# Fitting a nanobody to an Actinomycetota toxin

The site on this Actinomycetota toxin poses a mixed chemical problem. A nonpolar stretch of strand lies beside a short helix, with acidic and basic side chains around both. A binder must cover the greasy surface while supplying partners for the charges and backbone groups that it shields from water.

Target sequence: MLERITVHPRITRRHPDIQAADVEPAWRSAIAVRRRNYDPPEYYAAAGADSHGRLLEMVGVELDDGSLLIFHAMRLTDKMAQELQVRREST

Starting nanobody: QVQLQESGGGLVQAGDSLRLSCTTSGSISNIINVGWFRQAPGEEREFGASIASSGRTNYADSVKGRFTISRDNAKNTVYLQMNSLKAEDTAVYYCAAVARDRGRPTRLTNYWGQGTQVTVSS

Computed backbone of the complex, before any changes:
């Protein structure tokens, strides 16, 4: 069964180079994930590649109806890469 | 739960090829992505390549063009074909999976193999 995923519109306002069409596929093919919160609502941090080959960091929350709301997405930062135990290329 | 078993590591010379295998078992229908990460001594683990359940692949720039990830669904096995190996490819290679947690289709978790050593001598 296909999960329902909603991409919060604040992402595109804050990061105009990121569109909802970039985010959902990156989540569905995440290469790393970490559960941030065990008490409801549960939060998940993830990293995944979009169709442009960019590594995105994302944060999502599971809603009561079982769907996922992704409310944060941007190009992967060093801090999130460290949290997810992946390496981002350095300068 | 998902179990991962790597194989195929070894000692090779620069320019050689090597194929790694990662066999998955357990709740494999929950897997959304299988990938390879590598860690050289004293360094952080780094992404190498991945293949999603959709078939979409992704590669780190350092291996693009030299490594090819593929999947054999009949054998529940993901392969990493490594060509034109260089000394800097020397590392422990880990297979990793991202999977849905049972009973919560939006919950995700990581699973990691034990790793297989690849050593490239010049």
């Amino acid at each position: 069964m296909l999960e329902r995923i909603t991409v919060h519109p604040r992402i595109t306002r804050r990061h105009p180079d990121i569109q909802a069409a970039d985010v959902e596929p990156a989540w569905r093919s995440a290469i790393a994930v970490r559960r941030r919160n065990y008490d409801p609502p549960e939060y998940y941090a993830a990293a995944g590649a979009d169709s442009h080959g960019r590594l995105l960091e994302m944060v999502g929350v599971e809603l009561d109806d079982g769907s996922l709301l992704i409310f944060h997405a941007m190009r992967l930062t060093d801090k999130m890469a460290q949290e997810l135990q992946v390496r981002r290329e350095s300068t | 739960q998902v179990q991962l078993q790597e194989s195929g590591g070894g000692l090779v010379q620069a320019g050689d090829s090597l194929r790694l295998s990662c066999t998955t078992s357990g709740s494999i229908s929950n897997i959304i992505n299988v990938g390879w990460f590598r860690q050289a001594p004293g360094e952080e683990r780094e992404f190498g390549a991945s293949i999603a359940s959709s078939g979409r692949t992704n590669y780190a720039d350092s291996v693009k063009g030299r490594f090819t990830i593929s999947r054999d669904n009949a054998k529940n096995t993901v392969y990493l074909q490594m060509n034109s190996l260089k000394a800097e490819d020397t590392a422990v290679y880990y297979c990793a999976a991202v999977a849905r947690d049972r009973g919560r289709p939006t919950r995700l978790t990581n699973y990691w193999g034990q790793g297989t050593q690849v050593t490239v001598s010049s």

Numbering is sequential along each chain and follows no antibody convention. All structures and binding effects described here come from computation, not from laboratory measurement.

At the outset, the binder's CDR1 and CDR2 loops meet the target around Ser29 to Ile31, its framework reaches target Val86 and Arg87, and CDR3 spans target Trp27, Val33 and several glutamates. Each step mutates the current lead, the best design so far.

## Step 1

Versus the starting design, N33T/T57I/T106V is predicted to bind better, and it becomes the current lead. In CDR1, Thr33 adds hydrogen bonds to the backbone of target Ser29 and Ala30, where asparagine only packed. In CDR3, Val106 gives up threonine's hydrogen bond to target Glu62 but still lies against Glu62 and Leu68, and now reaches Glu3. Binder position 57 has no steady contact either way. Backbone bonding and a more nonpolar contact could both contribute.

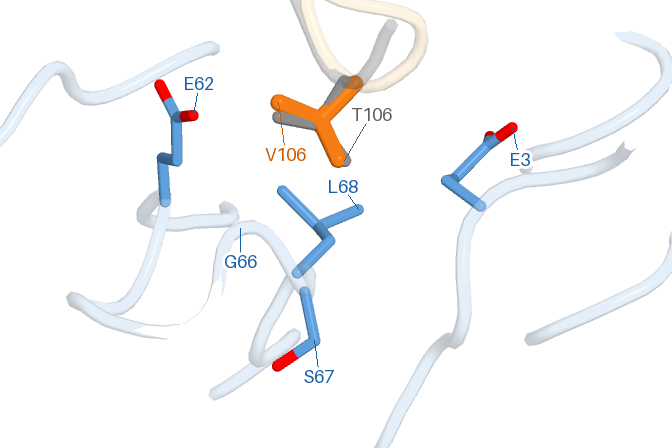
T106V beside target Glu3, Glu62 and Leu68, with the old side chain gray, the new one orange and target residues blue. Here and below, any dashes link polar atoms that lie close in one sampled model; a bond that most other predictions lack is treated as absent in the text.

## Step 2

Introduced into this binder, I32M/R56K/P105I/N110D is a predicted improvement and is carried forward. Flexible Met32 settles against target Arg28 and Ala30, which isoleucine only grazed. Ile105 packs against target Ile5 and Trp27 and forms a backbone hydrogen bond to the latter. Asp110 keeps asparagine's bond to the target's Val33 backbone. The added packing may outweigh the hydrogen bonds to target Pro25 and Ser29 that Lys56 gives up.

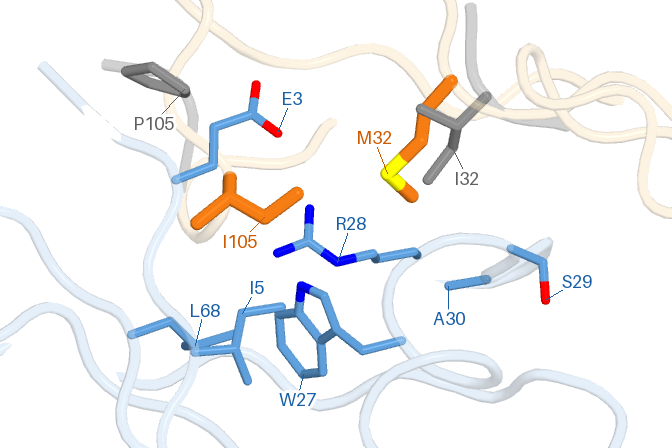
P105I and I32M with target Ile5, Trp27, Arg28 and Ala30.

## Step 3

Relative to the current lead, I57T/V106T/T109D/D110N weakens the predicted association and is dropped. Thr106 regains its hydrogen bond to target Glu62, Asn110 keeps the Val33 contact, and Asp109 remains peripheral. Binder Met32 loses target Ala30. An additional hydrogen bond need not pay, since polar groups must shed water to form it.

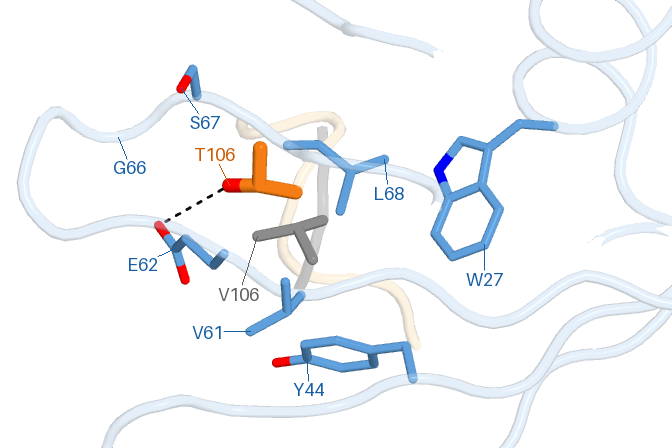
V106T near target Glu62, Ser67 and Leu68.

## Step 4

With V34F/Y59L/R107K/D110E, predicted binding suffers greatly, and the lead stands. Lys107 preserves the salt bridge to target Glu42 but loses arginine's packing against Tyr44, suggesting that the flat guanidinium group offers more than charge. The longer Glu110 loses the bond to the target's Val33 backbone. Binder positions 34 and 59 make little contact before or after.

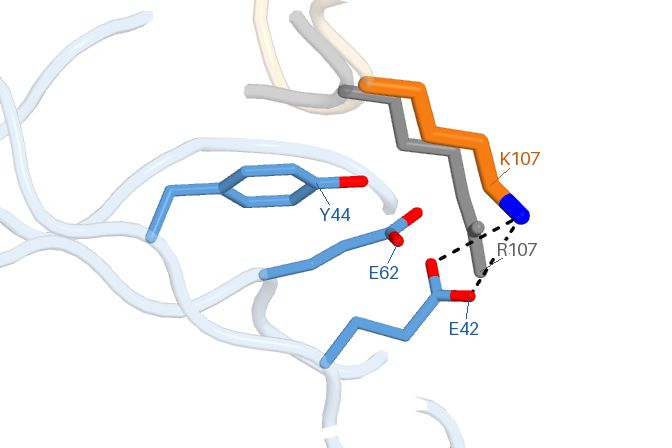
R107K among target Glu42, Tyr44 and Glu62.

## Step 5

Versus the current lead, Y59G/L108G/D110K is predicted to bind far worse and is discarded. No reliable complex emerges, so only the old contacts can guide interpretation. Glycine removes the Leu108 side chain that covers target Trp27 and Val33, a plausible cost, while Lys110 reverses a charge beside Val33.

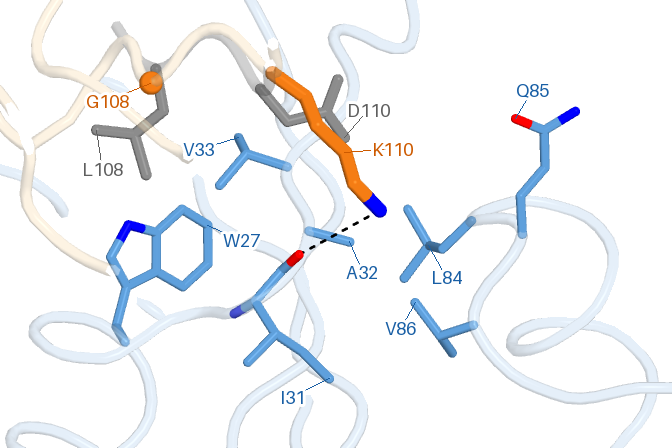
D110K and L108G near target Trp27, Ala32 and Val33.

## Step 6

Introduced into the lead, M32Y/V106G/L108I/D110V is a large predicted setback and is not kept. Its placement on the target is uncertain. Gly106 removes the side chain that meets target Leu68, and Ile108 branches closer to the backbone than leucine, which may fit Trp27 and Val33 poorly. Tyr32 and Val110 alter established contacts too.

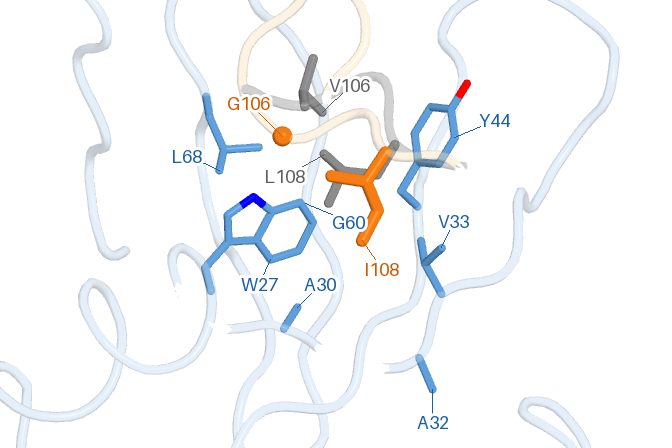
V106G and L108I, overlaid on the earlier design's pose, near target Trp27, Val33 and Leu68.

## Step 7

Relative to the current lead, G35I/S50N/N58G/V106M sharply weakens the predicted association and is rejected. Ile35 and Asn50 now press on target Ile31, and Met106 extends to target Gly66. However, binder Met32 and Thr33 lose packing around Ala30 and Ile31, and Gly58 releases target Ala49. The new bulk near Ile31 may displace CDR1.

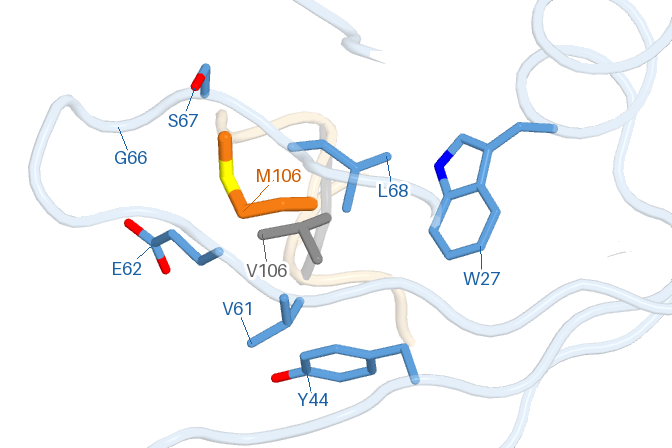
V106M beside target Glu62, Gly66 and Leu68.

## Step 8

With G35Y/R100N/L108G/D110N, predicted binding suffers severely, leaving the lead unchanged. The model finds no dependable pose. Asn100 cannot replace arginine's salt bridge to target Glu3, Gly108 again strips the cover from Trp27 and Val33, and Tyr35 may crowd target Ile31.

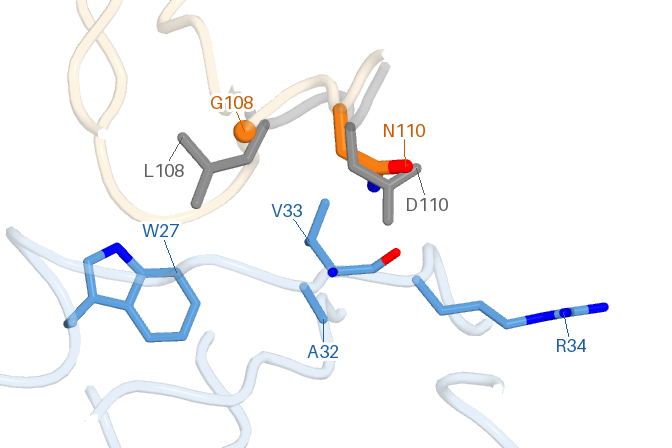
D110N and L108G, overlaid on the earlier design's pose, near target Trp27 and Val33.

## Step 9

Versus the current lead, M32N/V106G/D110V is predicted to bind worse and is set aside. The binder shifts, with Asn32 only brushing target Arg28 and Gly106 only brushing Leu68. Val110 still touches target Val33 but loses the hydrogen bond. The milder decline than in step 6 suggests that Tyr32 or Ile108 added to the damage there.

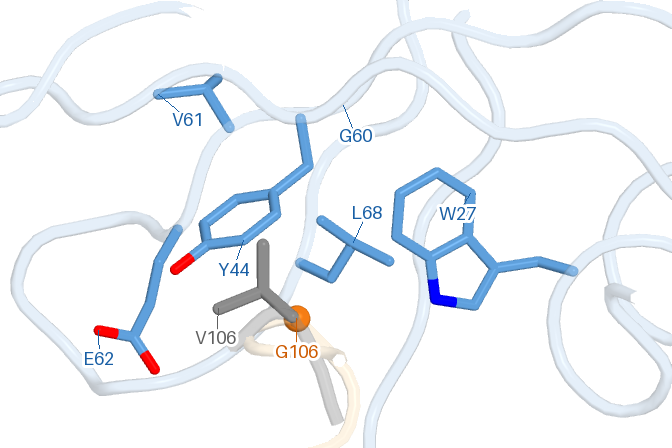
V106G near target Trp27, Tyr44 and Leu68.

## Step 10

Introduced into the lead, G35V/G103R/V106E is a major predicted setback and is discarded. Glu106 loses valine's packing and sits close to target Glu3, where like charges probably repel. Val35 contacts target Ile31, but the binder moves and its Phe37 loses that same residue. Arg103 finds no steady partner.

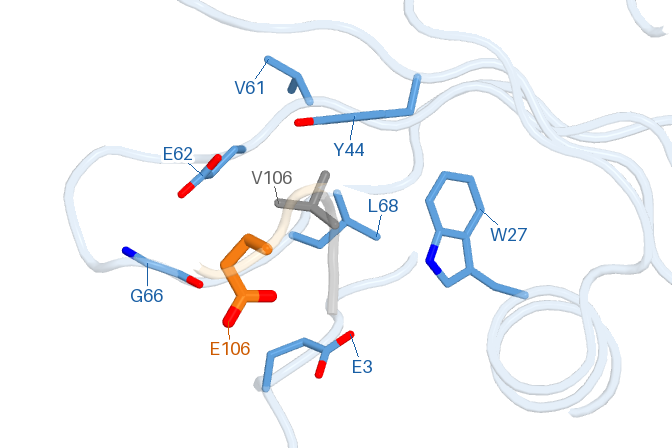
V106E among target Glu3, Glu62 and Leu68.

## Step 11

Relative to the current lead, A96T/R107I/L108S greatly weakens the predicted association and is dropped. Ile107 forfeits target Glu42 and Tyr44, small polar Ser108 loses Trp27 and most contact with Val33, and Thr96 leaves Ile31. In the shifted pose, binder Arg104 pairs with Glu42, apparently too little to compensate.

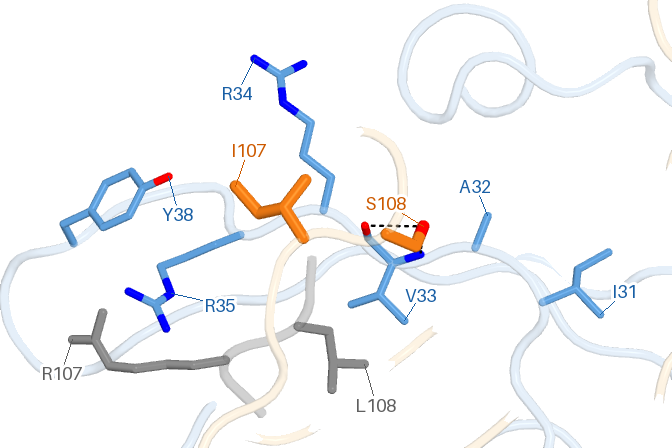
R107I and L108S near target Val33 and Arg35, with the old binder overlaid on the new pose.

## Step 12

With T33V/S50A/V98P/D110G, predicted binding suffers badly, and the lead is retained. No trustworthy pose results. Val33 in the binder resembles threonine in shape but lacks a hydroxyl to offer the target's Ser29 and Ala30 backbone. Pro98 may distort CDR3 where valine meets target Ala30 and Ile31.

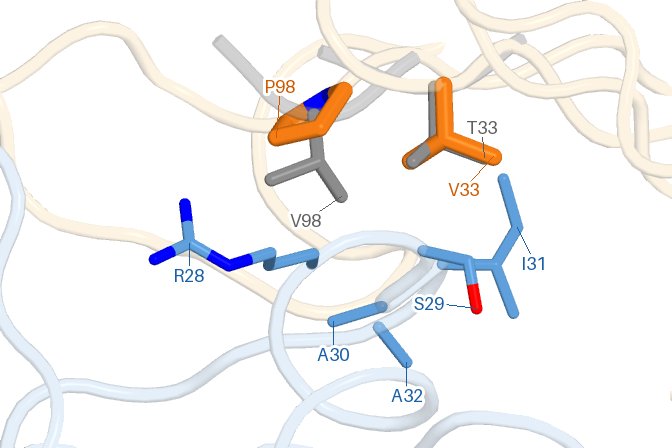
T33V and V98P, overlaid on the earlier design's pose, beside target Ser29, Ala30 and Ile31.

## Step 13

Versus the current lead, M32W/V34T/D110G is predicted to bind about equally well and is not adopted. Trp32 packs against target Arg28 and hydrogen-bonds to the Trp27 and Arg28 backbone, perhaps offsetting the bond to Val33 that Gly110 loses. Thr34 remains marginal. Aspartate at binder position 110 is therefore dispensable, at least in this combination.

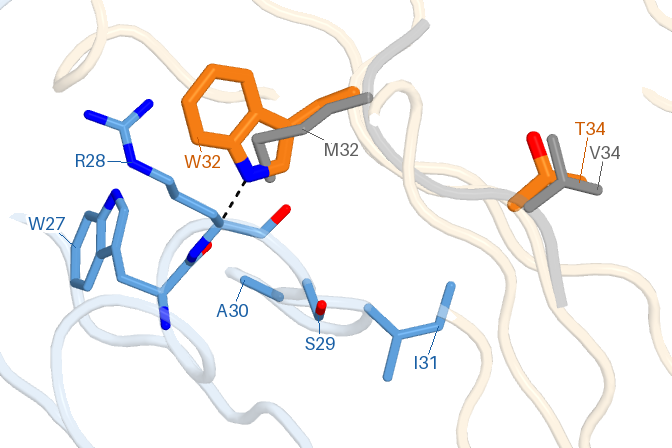
M32W and V34T near target Trp27, Arg28 and Ile31.

## Step 14

Introduced into the lead, V34I/S50R/Y59F is a severe predicted setback and is rejected. The complex cannot be modelled with confidence. All three original residues touch the target only lightly, so lost contacts explain little. Arg50 may be too large and charged for the space beside target Ile31.

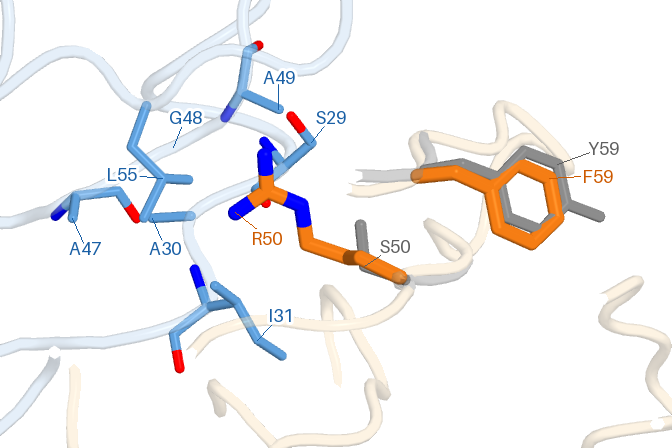
S50R and Y59F, overlaid on the earlier design's pose, near target Ile31, Ala49 and Leu55.

## Step 15

Relative to the current lead, G103S/R107P/L108F greatly weakens the predicted association and is discarded. The pose is again uncertain. Pro107 removes the charge facing target Glu42 and constrains the loop, while the rigid ring of Phe108 may not fit against target Trp27 and Val33.

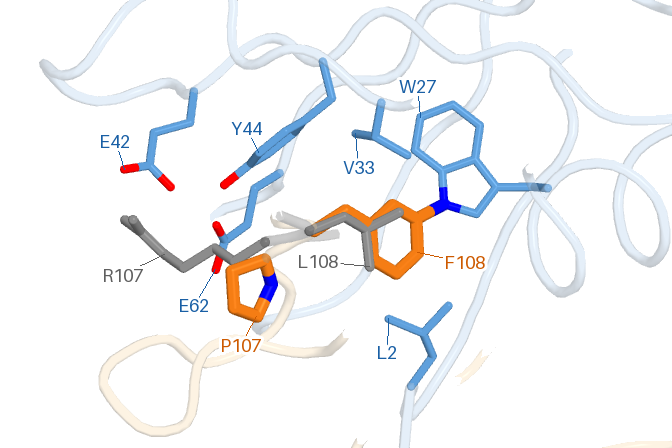
L108F and R107P near target Trp27, Val33, Glu42 and Tyr44.

## Step 16

With S50R/V98T/R100G, predicted binding suffers heavily, and the lead stays. No convincing complex forms. Thr98 brings a hydroxyl to nonpolar target Ala30 and Ile31, and Gly100 abolishes the Glu3 salt bridge. Arg50 recurs from step 14, which raises suspicion without isolating its effect.

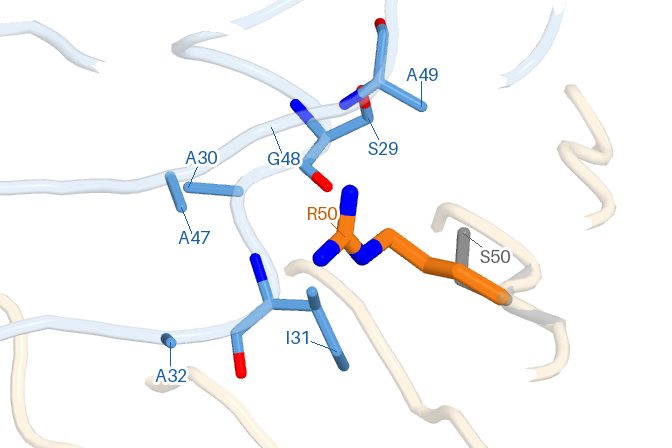
S50R, overlaid on the earlier design's pose, near target Ile31 and Ala49.

## Step 17

Versus the current lead, I28T/K56R/I105P is predicted to bind better and takes its place. Restored Arg56 packs against target Pro25 and hydrogen-bonds to the Ala49 backbone, whereas lysine only grazed Pro25. Restored Pro105 gives up target Ile5 and Trp27, yet binder Arg104 gains a salt bridge to Glu42, Val98 reaches Val33 and Val106 reaches Glu3. Proline may favor a better loop shape. Thr28 has no steady contact. In hindsight, the gain in step 2 may owe more to Met32 or Asp110 than to Ile105.

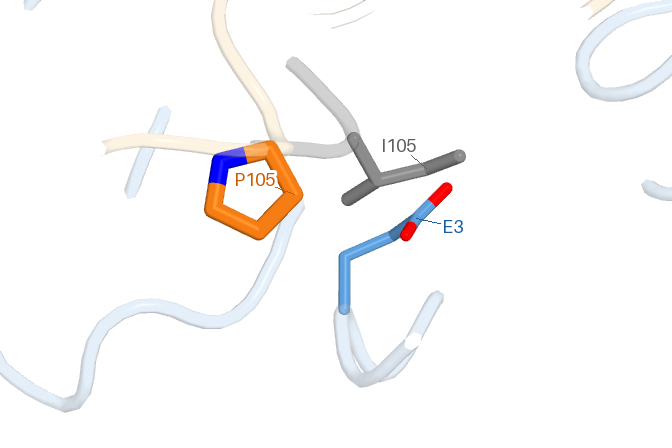
I105P near target Glu3, with the old binder overlaid on the new pose.

## Step 18

Introduced into the new lead, T33S/V34I/A96M/L108M is a large predicted setback and is not kept. Ser33 holds the bond to the target's Ala30 backbone but loses threonine's packing. Met96 contacts target Ile31, Met108 adds Tyr44, and Ile34 stays clear of the target. The binder shifts, its Phe37 losing target Val86 and its Glu46 losing the Arg87 salt bridge. Local bulk may come at the expense of distant contacts.

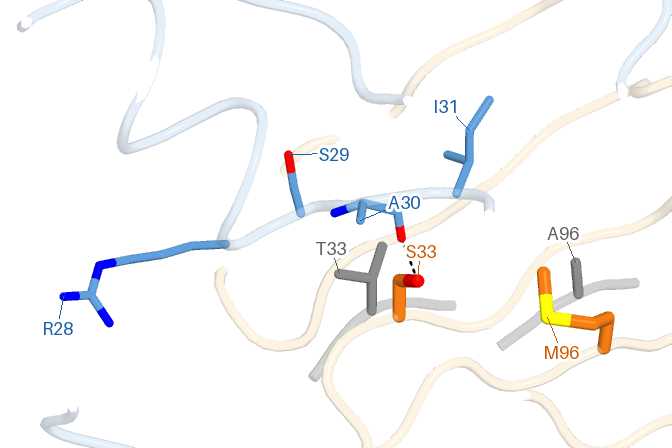
T33S and A96M beside target Ser29, Ala30 and Ile31.

## What the target wants from a binder

The best design comes from step 17 and differs from the start by I28T/I32M/N33T/T57I/T106V/N110D. It is predicted to bind far better, with a confidently modelled interface.

Final nanobody: QVQLQESGGGLVQAGDSLRLSCTTSGSTSNIMTVGWFRQAPGEEREFGASIASSGRINYADSVKGRFTISRDNAKNTVYLQMNSLKAEDTAVYYCAAVARDRGRPVRLTDYWGQGTQVTVSS

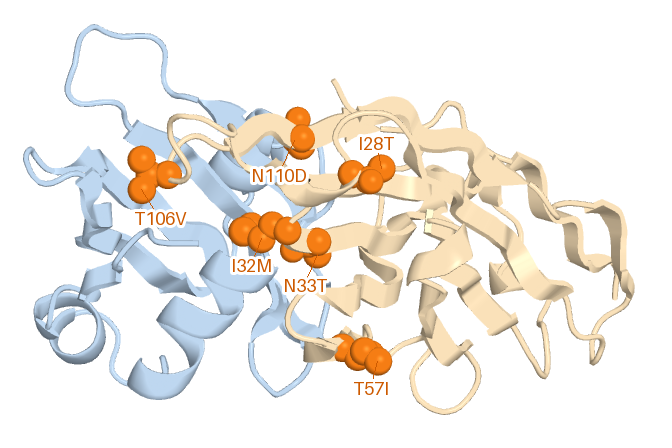
The final complex, with the target pale blue, the binder pale orange and side chains that differ from the start as orange spheres.

Because mutations came in groups, individual preferences are inferences. The predictions favor close nonpolar cover of target Trp27, Ala30, Ile31 and Val33, supplied by binder Phe37, Phe47, Val98 and Leu108, with compact Val106 against target Leu68. Every variant that replaces Leu108 fares far worse. Binder Thr33 combines packing with backbone hydrogen bonding, and position 32 appears to suit methionine or tryptophan against target Arg28. Asp110 bonds to the target's Val33 backbone but seems replaceable.

Around this core, the predictions favor complementary charges: binder Arg100, Arg104 and Arg107 facing target Glu3, Glu42 and Glu62, and framework Glu43 and Glu46 facing target Arg87. Binder Arg56 adds a hold on the target's Ala49 backbone.

The modelled results argue against extra bulk near target Ile31 at binder positions 35, 50 and 96, against glycine or negative charge at 106, and against removing the arginines at 100 and 107.